# Exploring antibody swaps against an AlpA family phage regulatory protein

The target is an AlpA family phage regulatory protein from Pseudomonadota: MTITKSCPVSLPATGYLRLPEVLGLYPVSRSTWWAGCRSGRYPPPIKLGVRCTAWRVEDIRALIERAANAGAAT

The starting antibody Fv, numbered sequentially along each chain: VH: QVQLVQSGAEVKKPGASVKVSCKASGYTFTDSAIHWVRQAPGQGLEWMGWIHARFDDANYAQKVQGRVTMTADTSTSTAYMDLRSLRSDDTAVYYCARYRIGIGLDVWGQGTTVTVSS VL: DIVMTQTPLSLSVTPGQPASISCKSSQSLLASDGITLLYWYLQKPGQPPQLLIYEGSNRLSGVPDRFSGSGSGTDFTLKISRVEAEDVGIYYCMQELGESGTFGQGTKVEIK

Structure prediction before any mutation:
Amino acid sequence: MTITKSCPVSLPATGYLRLPEVLGLYPVSRSTWWAGCRSGRYPPPIKLGVRCTAWRVEDIRALIERAANAGAAT
Amino acid sequence: QVQLVQSGAEVKKPGASVKVSCKASGYTFTDSAIHWVRQAPGQGLEWMGWIHARFDDANYAQKVQGRVTMTADTSTSTAYMDLRSLRSDDTAVYYCARYRIGIGLDVWGQGTTVTVSS
Amino acid sequence: DIVMTQTPLSLSVTPGQPASISCKSSQSLLASDGITLLYWYLQKPGQPPQLLIYEGSNRLSGVPDRFSGSGSGTDFTLKISRVEAEDVGIYYCMQELGESGTFGQGTKVEIK
Repeated sequence: MTITKSCPVSLPATGYLRLPEVLGLYPVSRSTWWAGCRSGRYPPPIKLGVRCTAWRVEDIRALIERAANAGAAT
Repeated sequence: QVQLVQSGAEVKKPGASVKVSCKASGYTFTDSAIHWVRQAPGQGLEWMGWIHARFDDANYAQKVQGRVTMTADTSTSTAYMDLRSLRSDDTAVYYCARYRIGIGLDVWGQGTTVTVSS
Repeated sequence: DIVMTQTPLSLSVTPGQPASISCKSSQSLLASDGITLLYWYLQKPGQPPQLLIYEGSNRLSGVPDRFSGSGSGTDFTLKISRVEAEDVGIYYCMQELGESGTFGQGTKVEIK
């Protein structure tokens, strides 16, 4: 089955990230990311249109900051 | 404030089914998963699974796989756990709990006692 | 499933004295994002469980600072620096690595 992406040509000014961008910023496997979203550990996605799934930049930033602080605490 | 309110106690016979409800308030229901945990009399906690209302998707513990269905109704902000083919060892208190992103299961329902006896 | 083993299973403590509970997992709880997916819960008599420590060592808001979590990999410890009467109950560790969670057997803490 081929999944066809259909997203708005431009993203809202509030800043949204698509899955490749999220995984580039928060380096876990694709399967780990989705498992966390579904179990509630990671922010759930928002649909911007038909077959257009994204995450709010603010939510991803908060997640990255928490992970950075946890690593620093040794 | 975040609150989970569960349905009342149930007494069932072996082979029957039970459906426990968990009504959420004080947060956006579709932002978090609801986990289900049970505790048999005098026993420890046993994780049963979770449902995420946004995905309408669930994952179940292997021990109850095939006998449980977890659903969510976004119009009423209510999660449900339906356990079928009840046995006496399904007698337990059943809890729902909200998973807070970046934290964990921070809010729990009051528990629903299900007694399975002949 | 990841097996979680707590020791001791029961602990009787003089008020004001420290208590220590060990939790060992059958595999590392360090997720690929650098977060340790280990949680501690307290179940007071007649109450639902309540979260105390998340992600190995972080206290939930409102949890007294006499509670501390430590450890890494497969070996974890919950410490209560001075046990009070309100700390009585059963303490559970839990892991959330992967899609399935599991609890330890529980440690009953009581005052003698």

All structures and binding outcomes here are computed predictions, and none comes from an experiment.

## Design 1

What does VH R54→V + A58→Y, in CDR-H2, do to binding?

Result: Predicted affinity is lower than for the starting antibody, which remains the current lead. VH R54 lies against target P44 and hydrogen-bonds to the backbone of target P45, while VH A58 makes no lasting contact. Valine's side chain cannot form that bond, a possible cost, but the variant cannot be placed reliably and either swap could be responsible.

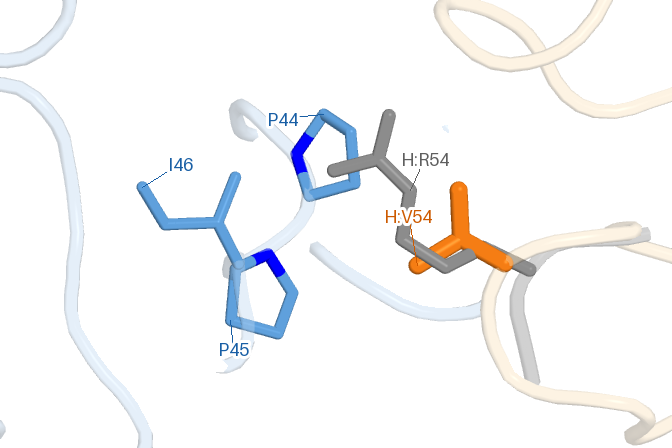
VH R54→V, with the old side chain in gray, the new one in orange and target P44, P45 and I46 in blue. In every panel, a dashed line is a polar contact in that particular model; the text counts only contacts that most of the models share.

## Design 2

How does the antibody fare with VH D31→L + Y99→T?

Result: It is predicted to bind worse, and both swaps are dropped. VH D31 in CDR-H1 only grazes target P44, whereas VH Y99 in CDR-H3 rests against target G40 and R41. Threonine may be too short to cover that loop, though paired swaps and an uncertain binding position leave the cause open.

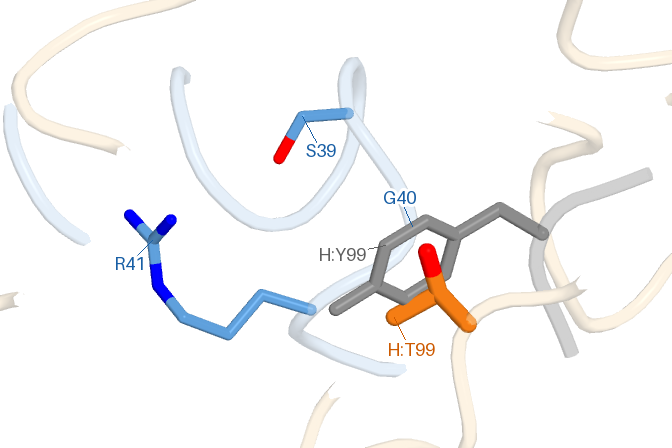
VH Y99→T beside target S39, G40 and R41.

## Design 3

What about VH Y99→R on its own?

Result: Predicted affinity is higher, and this becomes the current lead. Arginine keeps tyrosine's contacts with target G40 and R41, and nearby VH I101 now reaches target R41 too. Charge attraction is an unlikely explanation, since two arginines meet here. More plausibly, the long, flexible side chain with its flat tip lets CDR-H3 settle more closely against the target loop.

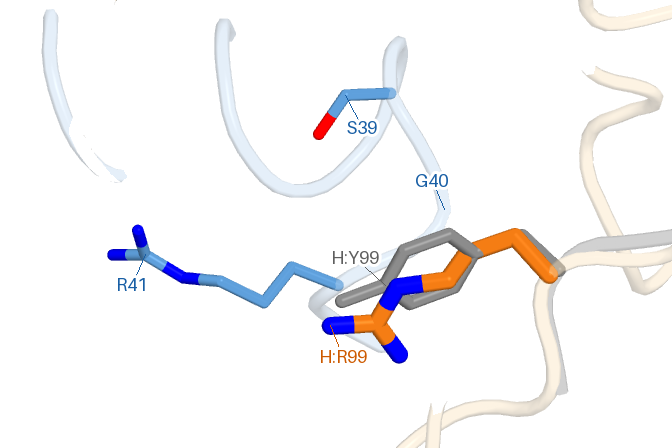
VH Y99→R alongside target S39, G40 and R41.

## Design 4

Does exchanging isomers, with VH I101→L, make a difference?

Result: The design is predicted to bind worse, so isoleucine stays. VH I101 touches target R41, Y42 and P43, while leucine retains only Y42 and P43. The two side chains are alike in size and hydrophobicity, which points to shape: branching close to the backbone seems to suit this loop.

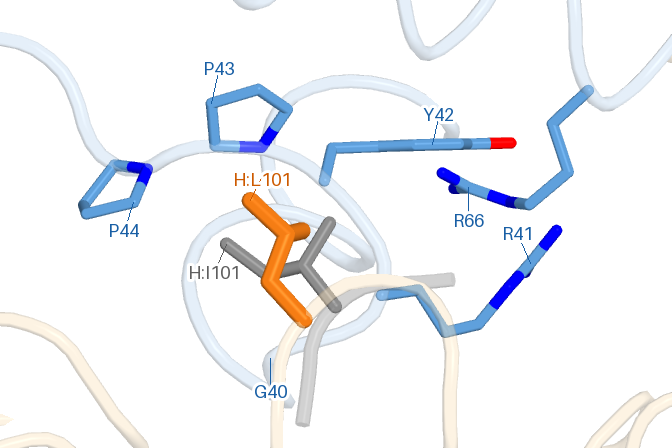
VH I101→L with target G40 through P44 and R66.

## Design 5

What follows from VH H35→D + F55→Y?

Result: Predicted affinity is much lower, and the current lead stands. VH H35 hydrogen-bonds to the backbone of target S39, and VH F55 nestles among target W34, C37, R38, P44 and P45. The variant yields no dependable complex. Aspartate cannot normally donate a side-chain hydrogen bond, and tyrosine brings a hydroxyl to a largely nonpolar patch, so either could hurt.

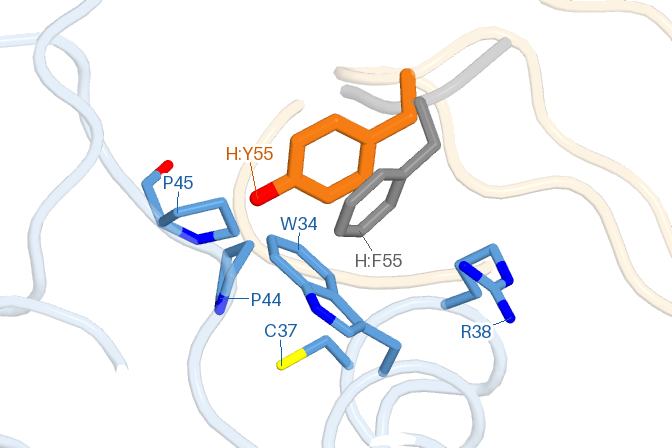
VH F55→Y, overlaid on the earlier design's pose, with target W34, C37, R38, P44 and P45.

## Design 6

What happens when each chain exchanges an aspartate, in VH D57→G + VL D33→L?

Result: This design is predicted to bind far worse and is set aside. VH D57 forms a salt bridge with target R38, and VL D33 hydrogen-bonds to target Y26 and Y42. Where the variant would sit is unclear, but neither replacement has the side-chain chemistry for those bonds. Their loss probably matters, in shares that cannot be separated.

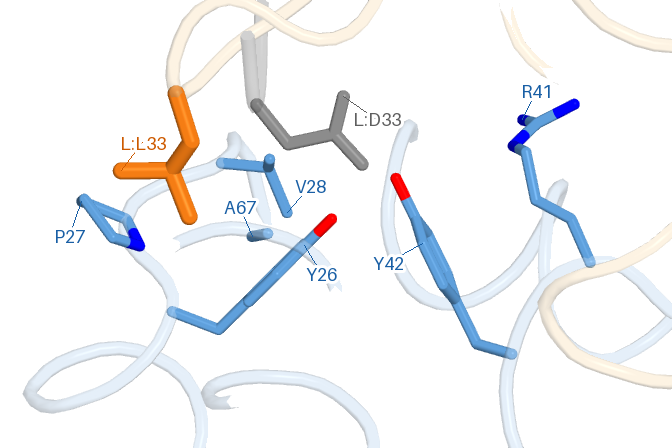
VL D33→L near target Y26, P27, V28, R41, Y42 and A67.

## Design 7

How does an added methyl group in CDR-L1, VL S32→T, play out?

Result: Predicted affinity is about the same, and serine is retained. VL S32 skims target P27, V28 and T32, and threonine just brushes P27 and V28. At this fringe of the interface, a small change appears to have little to act on.

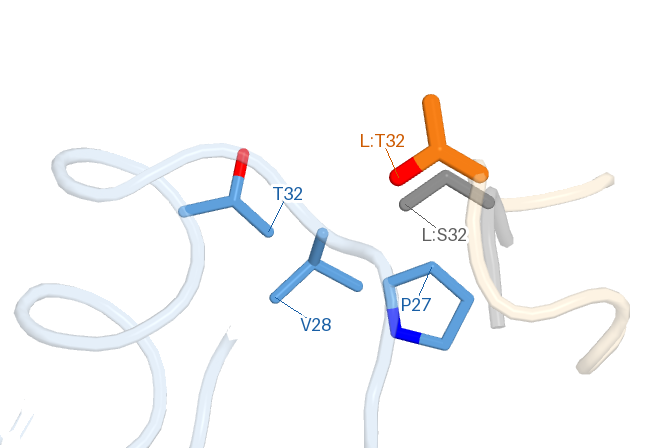
VL S32→T next to target P27, V28 and T32.

## Design 8

What is the effect of VH R99→Q?

Result: Predicted affinity is far lower, so arginine stays. VH R99 lies along target G40 and R41, and with glutamine no trustworthy arrangement emerges. This single swap shows how sensitive the position is. Glutamine, like the earlier threonine, may lack the reach and broad, flat surface that arginine and tyrosine share.

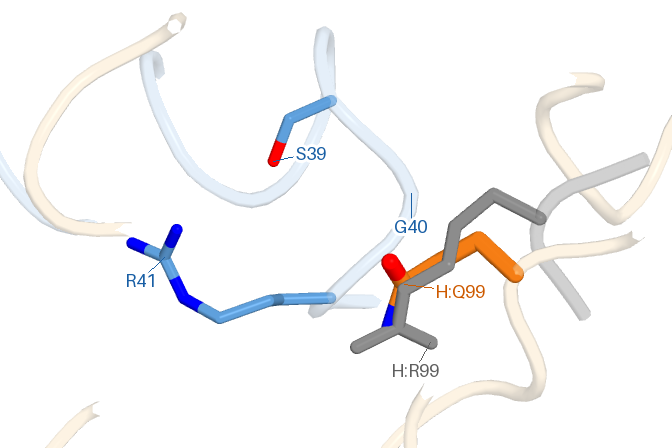
VH R99→Q with target S39, G40 and R41.

## Design 9

What does an aromatic ring in CDR-H3, VH G102→F, bring?

Result: Predicted binding is essentially unchanged, and the current lead keeps glycine. VH G102 scarcely meets target R41 and R66. Phenylalanine leans against target A62, L63 and R66, and VL E55 gains a salt bridge to that same R66. The added contacts may be offset by losing glycine's backbone freedom, although the contacts themselves reveal no such cost.

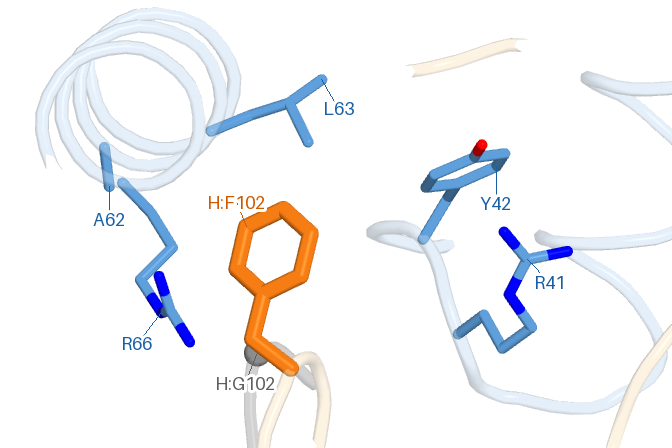
VH G102→F with target R41, Y42, A62, L63 and R66.

## Design 10

Where does VH T30→W + I101→K leave the antibody?

Result: It is predicted to bind worse, and neither swap is kept. VH T30 makes only glancing contact with target P44, while VH I101 fits against target R41, Y42 and P43. Lysine would put positive charge beside target R41, at a site where even leucine falls short. That is a plausible cause, but the variant's placement is unreliable and the tryptophan may contribute.

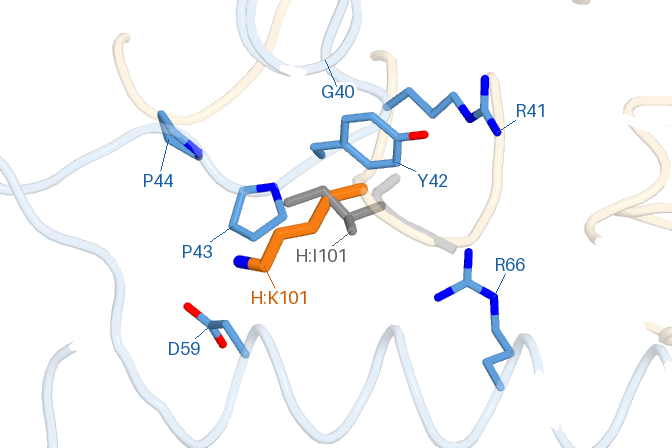
VH I101→K with target G40 through P44, D59 and R66.

## Design 11

How does VH F55→D + R99→H compare with the current lead?

Result: Its predicted affinity is much lower, and it is discarded. No convincing bound structure is found. Aspartate would place a charge where VH F55 covers the patch around target W34, C37 and P45, and histidine has less reach than VH R99 toward target G40 and R41. Either or both could explain the drop.

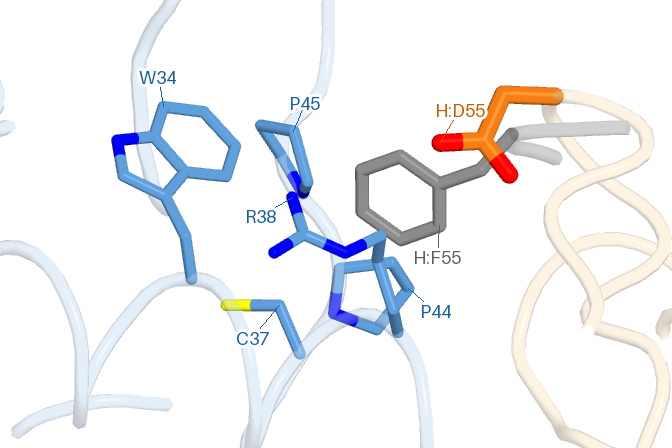
VH F55→D, superimposed on the earlier design's pose, with target W34, C37, R38, P44 and P45.

## Design 12

What comes of rearranging charges in CDR-H3 with VH R100→E + D106→H?

Result: The design is predicted to bind better, and both swaps join the current lead. VH R100 has only faint contact with target G40, and VH D106 has no steady partner on the target. Neither replacement makes lasting contact, yet VL D33 gains a salt bridge to target R41. The benefit looks indirect, perhaps through loop shape or charge distribution, and belongs to the pair together.

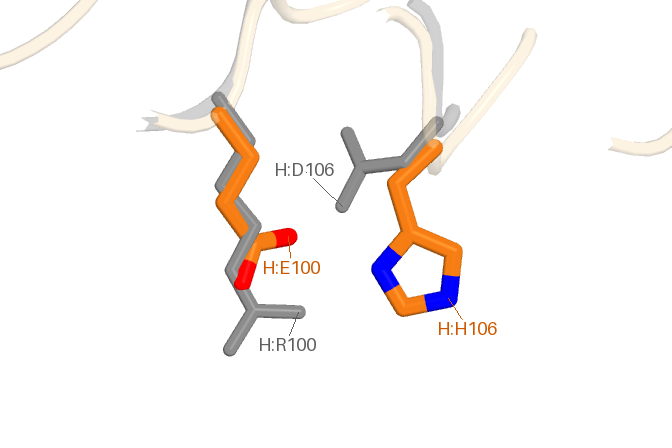
VH R100→E + D106→H, with no target residue near enough to be shown.

## Design 13

What if CDR-L1 takes on an acid, with VL L37→E?

Result: Predicted affinity is lower, so leucine remains. VL L37 rests against target R41. Glutamate forms a salt bridge with that arginine, and the backbone of VL G98 gains a hydrogen bond to it, but the bridge from VL D33 disappears. The two acids seem to compete, so the swap may simply trade bridges while giving up nonpolar contact.

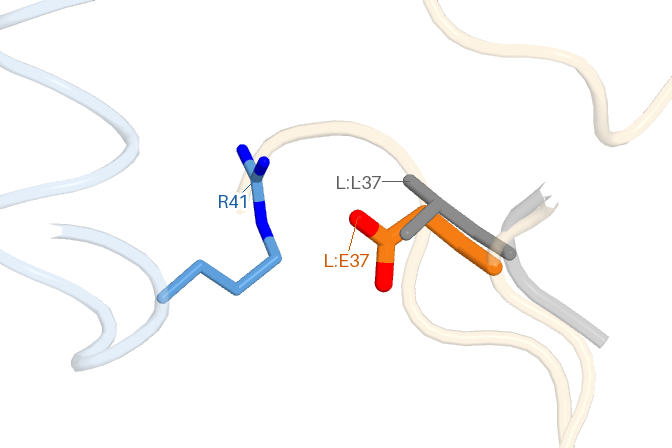
VL L37→E beside target R41.

## Design 14

And what about an acid in CDR-H3, with VH G102→D?

Result: The antibody is predicted to bind worse, and glycine stays. Where glycine hardly reaches target R66, aspartate presses against it, adding a salt bridge and a backbone hydrogen bond. VL E55 also bridges to target R66, while VH F55 loses touch with target P44. Since bulky phenylalanine is tolerated here, the cost may lie in stripping water from a charge or in a shifted fit.

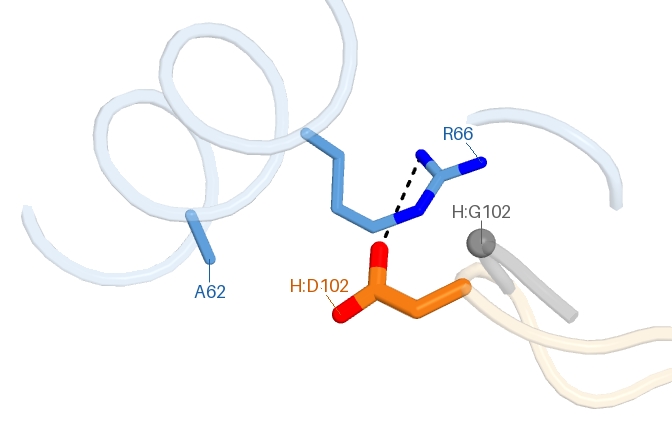
VH G102→D near target A62 and R66.

## Design 15

How does the interface respond to VH H35→F + VL I35→V?

Result: Predicted affinity is roughly level, and the current lead is kept. VH H35's hydrogen bond to the target S39 backbone gives way to a light touch from phenylalanine. Valine loses VL I35's contact with target A67 and merely grazes target Y26 and R41, while VL E99 parts from target A35. However, VH R99 gains hydrogen bonds to the backbone and side chain of target S39, which may compensate.

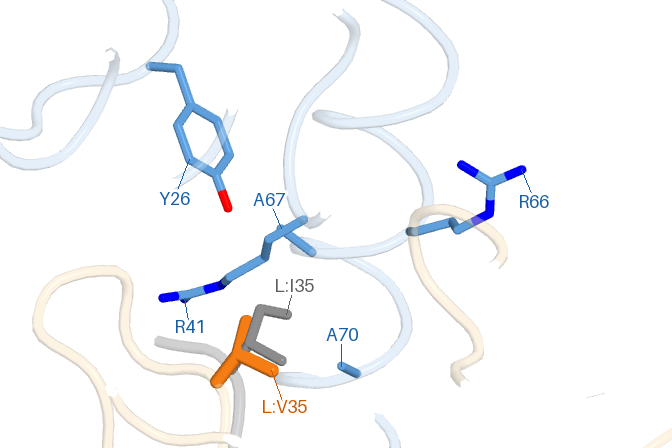
VL I35→V with target Y26, R41, R66, A67 and A70.

## Design 16

What does VH W50→P, in CDR-H2, do?

Result: Predicted affinity is much higher, making this the current lead. Tryptophan contacts target R38 and S39, and proline keeps only S39. Elsewhere, VH H52 loses target R38, VH F55 loses target P44 and VL E99 loses target A35. These losses do not explain the gain. Removing a bulky ring may relieve crowding, or proline may hold the backbone in a useful shape.

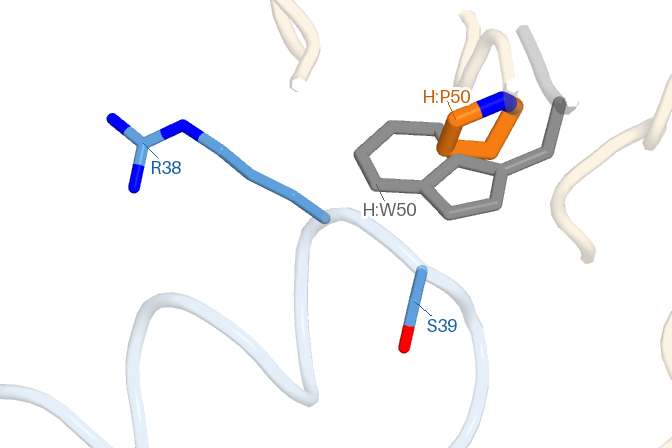
VH W50→P beside target R38 and S39.

## Design 17

What happens with a smaller nonpolar side chain, VH F55→V?

Result: The design is predicted to bind about as well, and phenylalanine is retained. Valine keeps target C37, R38 and P45 but misses W34. Contact with target S39 grows at VH H35 and is lost at VH A33. VH R54 also loses its hydrogen bond to target P45, and VH I101 its contact with target R41. Nonpolar character may therefore matter more at VH 55 than an aromatic ring.

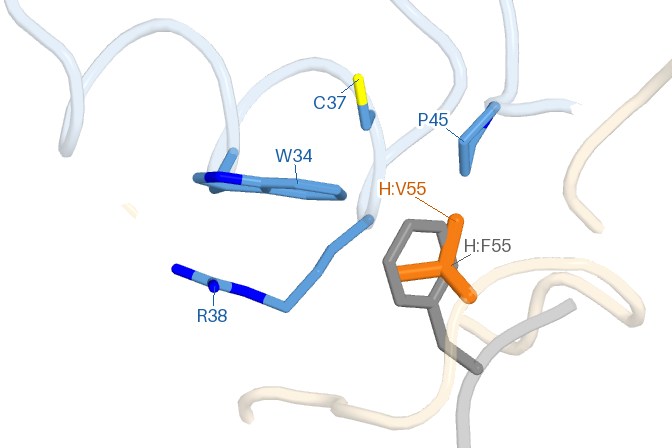
VH F55→V with target W34, C37, R38 and P45.

## What this target wants from a binder

The best overall is design 16, carrying VH W50→P + Y99→R + R100→E + D106→H. It is predicted to bind far better than the starting antibody, with moderate confidence in the modelled interface.

Its sequence: VH: QVQLVQSGAEVKKPGASVKVSCKASGYTFTDSAIHWVRQAPGQGLEWMGPIHARFDDANYAQKVQGRVTMTADTSTSTAYMDLRSLRSDDTAVYYCARREIGIGLHVWGQGTTVTVSS VL: DIVMTQTPLSLSVTPGQPASISCKSSQSLLASDGITLLYWYLQKPGQPPQLLIYEGSNRLSGVPDRFSGSGSGTDFTLKISRVEAEDVGIYYCMQELGESGTFGQGTKVEIK

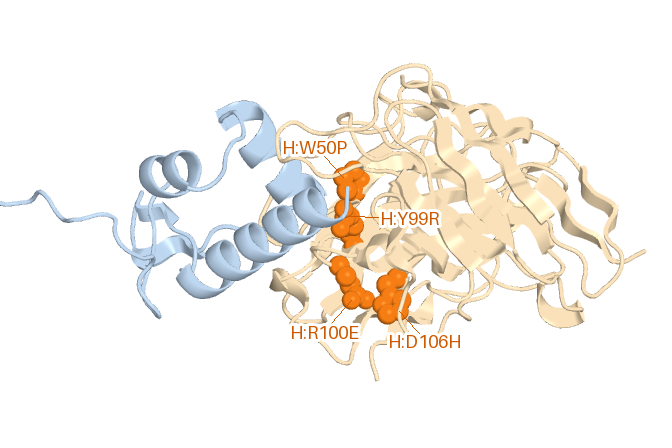
The whole final complex, with the target in pale blue, the antibody in pale orange and the side chains that differ from the start as orange spheres.

The predictions favor a binder that closely follows the target's helix end and adjoining loop, from W34 to P45. In CDR-H3, they prefer arginine at VH 99 over target G40 and R41, and isoleucine at VH 101 against target R41 through P43. In CDR-H2, they favor proline over tryptophan at VH 50, and accept either phenylalanine or valine at VH 55.

Around this core, the favored design pairs VH D57 with target R38, and VL D33 with target Y26, Y42 and R41. VH H35 and R54 bond to the target backbone, although these bonds can be lost with little predicted change. All four positions are altered only in paired swaps, so their individual worth is uncertain. Leucine at VL 37 suits target R41, and VH E100 with H106 appears to help indirectly.

The predictions argue against shortening VH 99, changing the branching at VH 101, or removing VH D57 and VL D33 together. They also disfavor extra acids at VL 37 and VH 102: each forms a salt bridge with a target arginine, yet lowers predicted affinity.